Scientist: The target is an acyltransferase from Bacillales, possibly just one domain of it: MHRNISIGNDVYIAHNAWINGTGGLIIKDEVIISPNVIITTTKHLRKDNKVSNYYSTNQKVIIGKGTWIAGNSTIGMGVEIGSGCIISANSLINKTIRGNNLLIGGVPAYAIKSLGETDV

The starting minibinder is: MSLSLMFANVSSATEQEMDQLLKEGNFDKLADLIVRAIKGGGFIAVITDKSASDADKAAFEKLYKFLRERKAELKNKKGRIKMAIADDQ

Predicted complex (target, then binder):
Amino acid sequence: MHRNISIGNDVYIAHNAWINGTGGLIIKDEVIISPNVIITTTKHLRKDNKVSNYYSTNQKVIIGKGTWIAGNSTIGMGVEIGSGCIISANSLINKTIRGNNLLIGGVPAYAIKSLGETDV
Amino acid sequence: MSLSLMFANVSSATEQEMDQLLKEGNFDKLADLIVRAIKGGGFIAVITDKSASDADKAAFEKLYKFLRERKAELKNKKGRIKMAIADDQ
């Protein structure tokens, strides 16, 4: 499991994060993961009209450099998030949202606005 | 969304104090508290919107100025503070 997880430099992962890296997980440099964030790379399949404990699929998740995932948000299987993004609290990211420097949020999430950063 | 703060690894009491200082317009003290929180392991983002009121834009610029004055105290901690202006895509 942990052999499929790549974590960059200066990454912060807060308390109560639940991270499943079975399908591959790449967290680039300077990513911030706030409390109660769920990242999953697997999904139970259905068989015979019911959810199966024995049949699953997996797909990697990639979180780009400098992205901040705010609290209680969920990242689903196969999602790729660009660099410099902010994911609003309580969001469900269930598909790739293309682009960098975006404010992302909602259930299901979408790109809300572009972010222009000012160096401090 | 006019001018707001985001936090990670900051106590609830400190978050409330920062929000209150922002509301009061006490940006000198707010910048001091932000620096202290970051030195204590916190992460803070200050976000406004391109469509924000002139007052909110001025507040953003004032806070930016006070934080820039403390740049030396934030060396090696640049990734813990983010200031951003949100705009339509």

Colleague: All the structures and binding outcomes here are computed predictions, not measurements.

Scientist: In the binder's third strand, Lys82 hydrogen-bonds to the backbone of target Gly66 and forms a salt bridge with target Glu117. Is Lys82Arg predicted to bind better, worse or the same?

Colleague: Better, so it becomes the incumbent. Arginine keeps the Gly66 bond and lies against that residue, though the salt bridge drops out. Its broad guanidinium group may be better suited to reaching backbone oxygens.

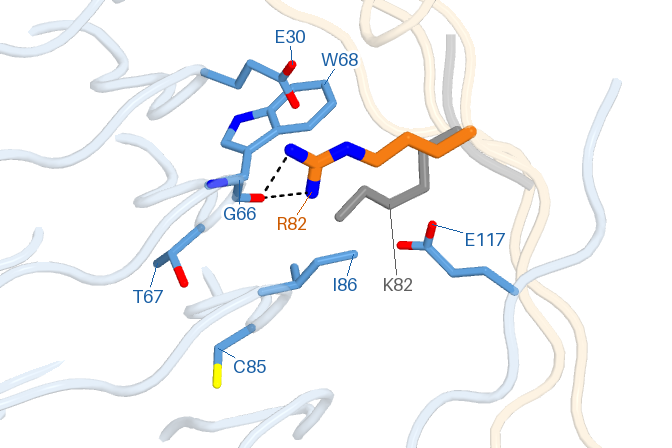
Lys82Arg near target Gly66 and Glu117, with the old side chain gray, the new one orange and target residues blue. Each close-up shows one of several predicted models, with close polar atoms joined by dashes; only those that persist from model to model count as bonds in the text.

Scientist: Along the same strand, Ala86 rests against target Lys113. Should Ala86Tyr bind worse than the incumbent?

Colleague: Yes, far worse in the prediction. No reliable bound arrangement emerges, so there are no contacts to interpret. I suspect a large ring doesn't fit where the binder's strand pairs with the target's.

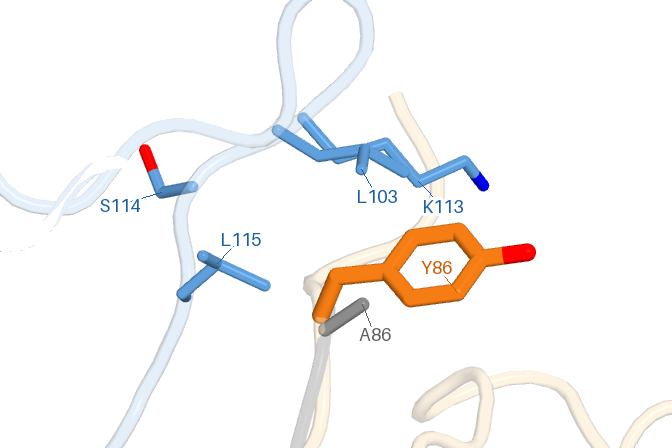
Ala86Tyr with target Lys113, Ser114 and Leu115.

Scientist: Phe7, in the binder's first strand, only grazes target Trp68. Does Phe7Ile improve predicted binding?

Colleague: No, it's roughly neutral, and the incumbent stays. Isoleucine is just as marginal a contact, so the ring probably adds little. Binder Arg82 shifts its hydrogen bond to the backbone of target Gly84 and picks up Ile86 and Glu117, without evident benefit.

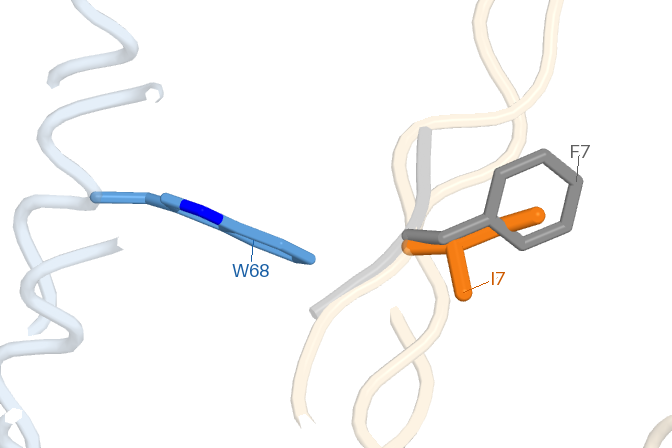
Phe7Ile beside target Trp68.

Scientist: Binder Asp87 pairs backbone to backbone with target Ser114. How would you describe the impact of Asp87Asn?

Colleague: Negligible, by the prediction, so it isn't kept. Asparagine preserves the pairing and adds another bond from its backbone to that serine. The negative charge seems dispensable when a similarly sized polar group replaces it.

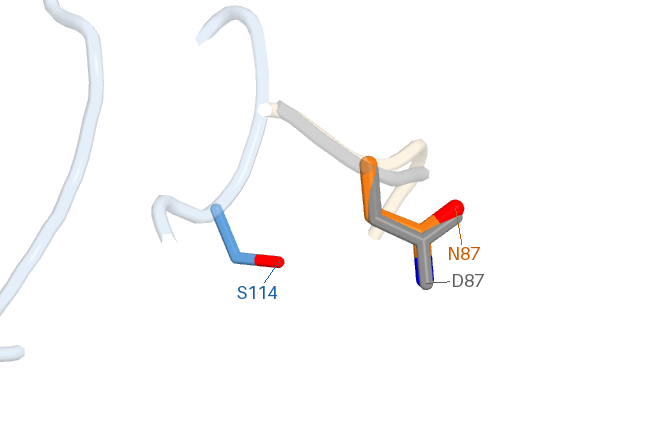
Asp87Asn beside target Ser114.

Scientist: Ala8, in the binder's first strand, touches target Trp68. Is Ala8Glu expected to keep, gain or lose binding?

Colleague: It's expected to gain, and becomes the incumbent. Glutamate contacts target Tyr12, Ile32, Ser34 and Trp68, and hydrogen-bonds to Ser34. Its carbon stem probably suits the hydrophobic patch while its tip satisfies the hydroxyl. Arg82 also settles by target Gly84, Ile86 and Glu117, but it does that in neutral mutants too.

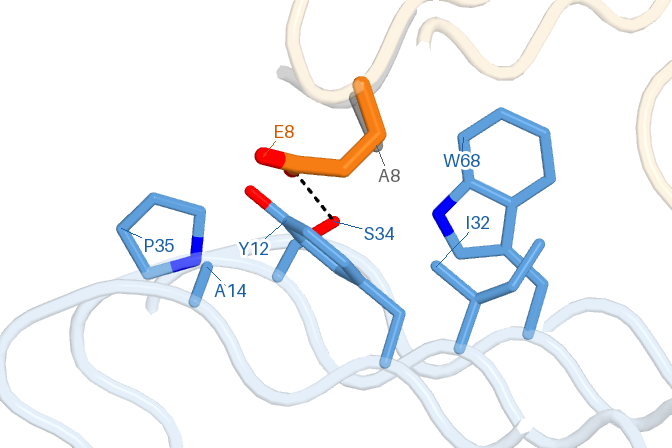
Ala8Glu among target Tyr12, Ile32, Ser34 and Trp68.

Scientist: So binder Arg82 now bonds to the Gly84 backbone, leans on Ile86 and forms a salt bridge with Glu117. Which way does predicted affinity move with Arg82Val?

Colleague: Sharply downward, and arginine stays. Valine only brushes target Glu117, and likely lacks both the reach and the hydrogen-bond donors this spot needs. New contacts from binder Lys71 to target Val120, and binder Arg80 to target Glu30, don't compensate.

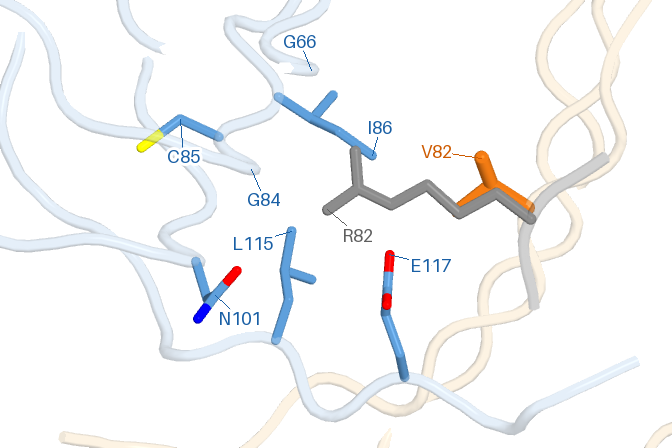
Arg82Val near target Gly84, Ile86 and Glu117.

Scientist: Back to binder Ala86, against target Lys113. Is Ala86Trp better, worse or the same?

Colleague: It's predicted to be much worse, and is dropped. As with tyrosine, the model can't place the binder with any certainty. Both results suggest there's too little room for an aromatic ring.

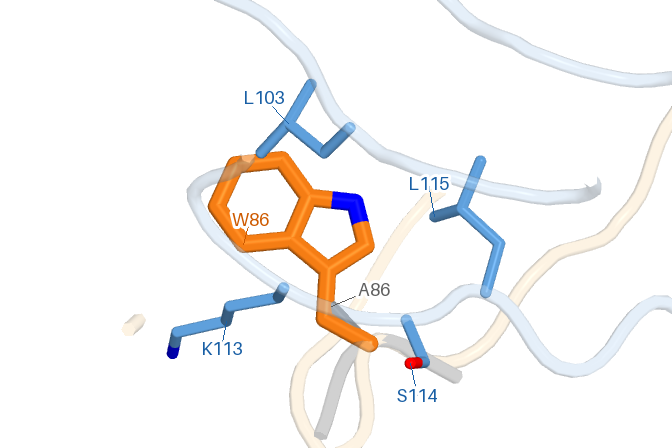
Ala86Trp with target Lys113, Ser114 and Leu115.

Scientist: Phe43, in the binder's second strand, nestles against target Tyr12, Ile32 and Trp68. Should Phe43Trp bind worse than the incumbent?

Colleague: Yes, the predicted loss is large. Tryptophan touches the same residues, and binder Arg80 even gains a salt bridge to target Asp10, so the contacts don't explain it. Perhaps the bigger ring distorts a snug fit.

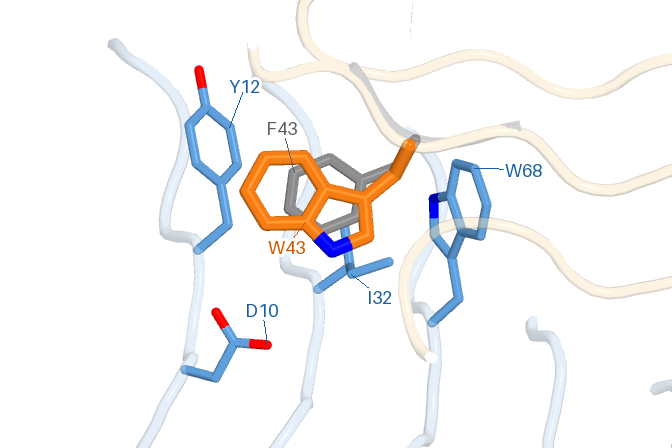
Phe43Trp among target Asp10, Tyr12, Ile32 and Trp68.

Scientist: Leu67, in the binder's third helix, makes only glancing contact with target Val120. Does Leu67Tyr improve binding?

Colleague: No, it's modelled as about neutral and isn't adopted. Tyrosine remains peripheral, which probably explains the tolerance. Elsewhere, binder Arg80 gains bonds to the backbones of target Asp10 and Glu30, while binder Arg68 loses target Val120 and Arg82 loses Ile86 and Glu117.

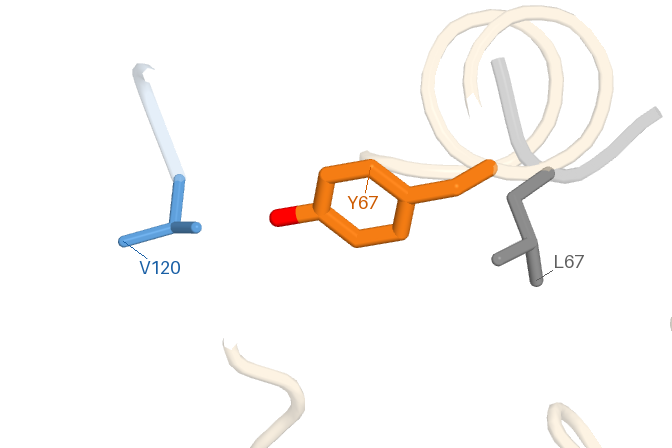
Leu67Tyr beside target Val120.

Scientist: Binder Glu8 spans target Tyr12, Ile32 and Trp68 and bonds to Ser34. What's the impact of Glu8Ile?

Colleague: Strongly negative in the prediction, so glutamate stays. Isoleucine retains the three hydrophobic neighbors but loses Ser34 entirely. That suggests the polar tip matters, although isoleucine's branching could also fit poorly.

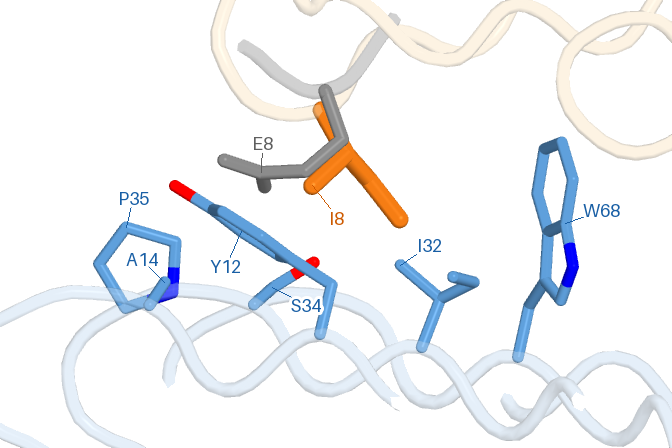
Glu8Ile among target Tyr12, Ile32, Ser34 and Trp68.

Scientist: Take binder Arg82 again, with its links to target Gly84, Ile86 and Glu117. Is Arg82Phe expected to keep, gain or lose binding?

Colleague: It's expected to lose, though less than with valine, and isn't kept. The ring turns to target Ile32 and Trp68, giving up arginine's polar bonds. Hydrophobic contact apparently makes up only part of the difference.

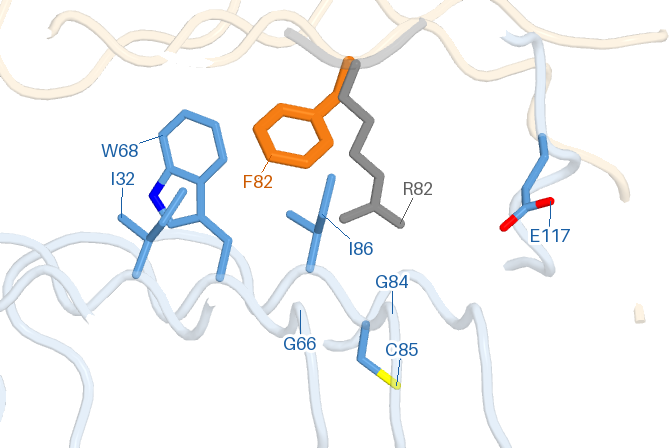
Arg82Phe near target Ile32, Trp68, Gly84 and Glu117.

Scientist: The incumbent still has Asp87, paired with the backbone of target Ser114. Where does affinity go with Asp87Leu?

Colleague: Steeply down, as computed, so aspartate remains. The backbone pairing survives and leucine touches Ser114, so no lost bond accounts for it. Since asparagine is tolerated, I infer that this position prefers a compact polar side chain.

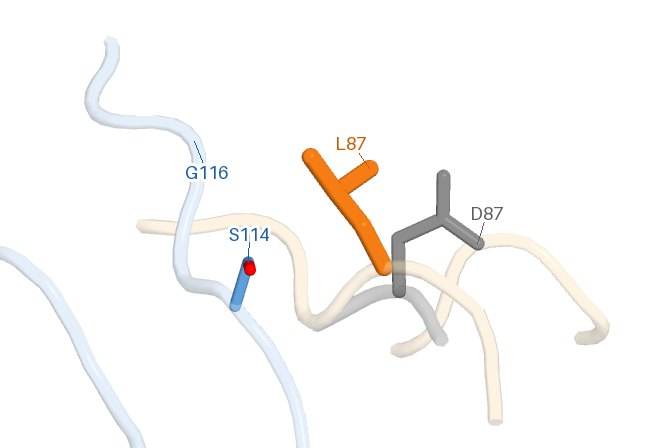
Asp87Leu near target Ser114 and Gly116.

Scientist: Asp49, in the binder's second strand, forms a salt bridge with target Lys113. Is Asp49Ser better, worse or the same?

Colleague: About the same in the prediction, leaving the incumbent unchanged. Serine hardly reaches the lysine, so that bridge looks expendable. Binder Asp88, which also pairs with Lys113, may be enough, or new contacts from binder Lys71 and Arg80 may offset the loss.

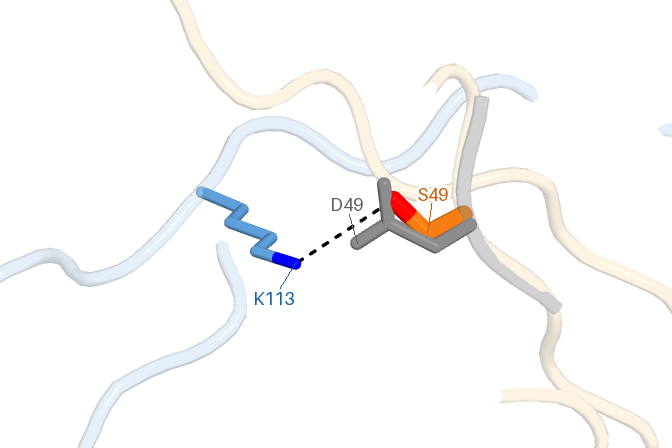
Asp49Ser beside target Lys113.

Scientist: Return to binder Glu8, touching target Tyr12, Ile32 and Trp68 and bonded to Ser34. Should Glu8Asp bind worse?

Colleague: Yes, it's predicted to be far worse, and is set aside. Aspartate keeps the Ser34 bond and the Trp68 contact but, being one carbon shorter, misses Tyr12 and Ile32. Taken with isoleucine, this suggests the site needs both length and a hydrogen-bonding tip.

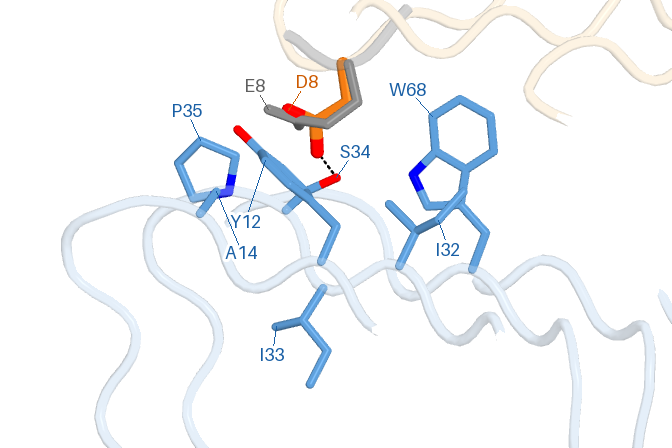
Glu8Asp among target Tyr12, Ile32, Ser34 and Trp68.

Scientist: Ile85, in the binder's third strand, pairs through its backbone with target Gly116. Does Ile85Leu improve binding?

Colleague: No, it makes predicted binding worse, so isoleucine stays. The backbone bond persists, and the contacts offer no explanation. Side chains branched at the beta carbon favor strands, so isoleucine may hold this segment in shape better.

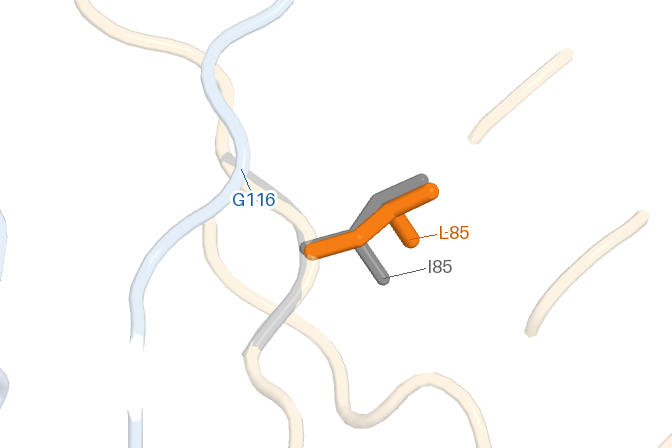
Ile85Leu beside target Gly116.

Scientist: Ala45, in the binder's second strand, sits against target Trp68. How would you describe the impact of Ala45Val?

Colleague: Heavily negative, according to the model, and alanine is retained. Valine touches the same tryptophan and gains no new partner. Its extra methyl groups may crowd the ring, though the contacts alone don't show that.

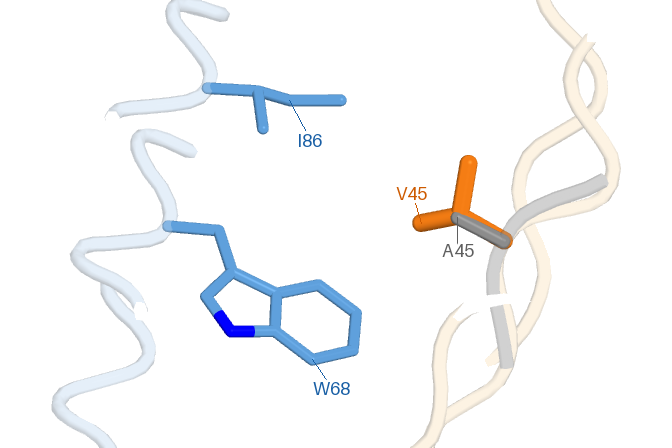
Ala45Val near target Trp68 and Ile86.

Scientist: Lys65, in the binder's third helix, has no consistent contact with the target. Is Lys65Ala expected to keep, gain or lose binding?

Colleague: It's expected to gain, and becomes the incumbent. Alanine makes no lasting contact either. Binder Lys71 now meets target Val120, and binder Arg80 bonds to the backbones of target Asp10 and Glu30, but these contacts also appear in mutants that don't improve. The effect may be indirect, perhaps through alanine's preference for helices.

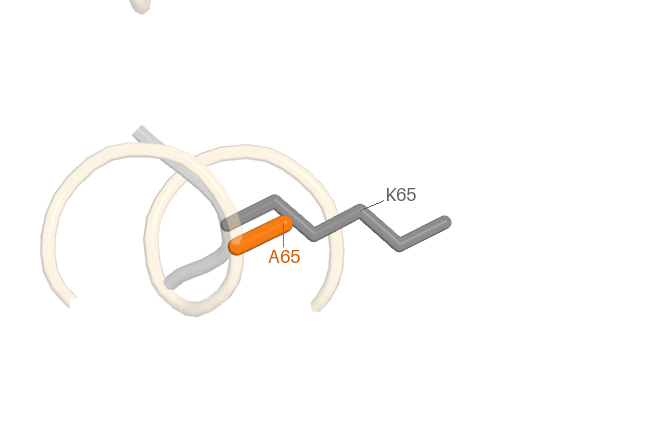
Lys65Ala, with no target residue close enough to be drawn.

Scientist: Which design is best overall?

Colleague: The one carrying Lys82Arg, Ala8Glu and Lys65Ala. It's predicted to bind far better than the start, with a confidently modelled interface: MSLSLMFENVSSATEQEMDQLLKEGNFDKLADLIVRAIKGGGFIAVITDKSASDADKAAFEKLYAFLRERKAELKNKKGRIRMAIADDQ

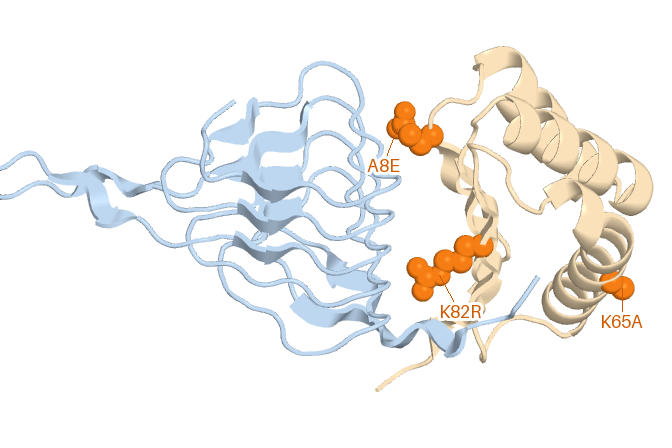
The whole final complex, with the target pale blue, the binder pale orange and side chains that differ from the start as orange spheres.

Scientist: What does this target want from a binder?

Colleague: The predictions favor a strand that pairs with the target's backbone, joining binder Met83, Ile85 and Asp87 to target Thr118, Gly116 and Ser114. Along it, they favor isoleucine over leucine at 85, a small residue at 86 and a compact polar one at 87. At 82 they prefer arginine, which can reach a backbone oxygen, even though its Glu117 salt bridge comes and goes.

They also favor a close fit over the target's Tyr12, Ile32 and Trp68 patch, made by binder Met6, Phe43, a small Ala45 and Glu8, whose length and polar tip let it cover the patch and bond to target Ser34. At the margins, binder Tyr64 lies along the target's tail and acidic side chains meet target Lys113. Binder positions 7, 49 and 67 tolerate the substitutions tried, and alanine is preferred at 65.

The changes predicted to cost binding, and so to avoid, are added bulk at 43, 45 or 86, hydrophobic replacements at 8, 82 or 87, and shortening Glu8.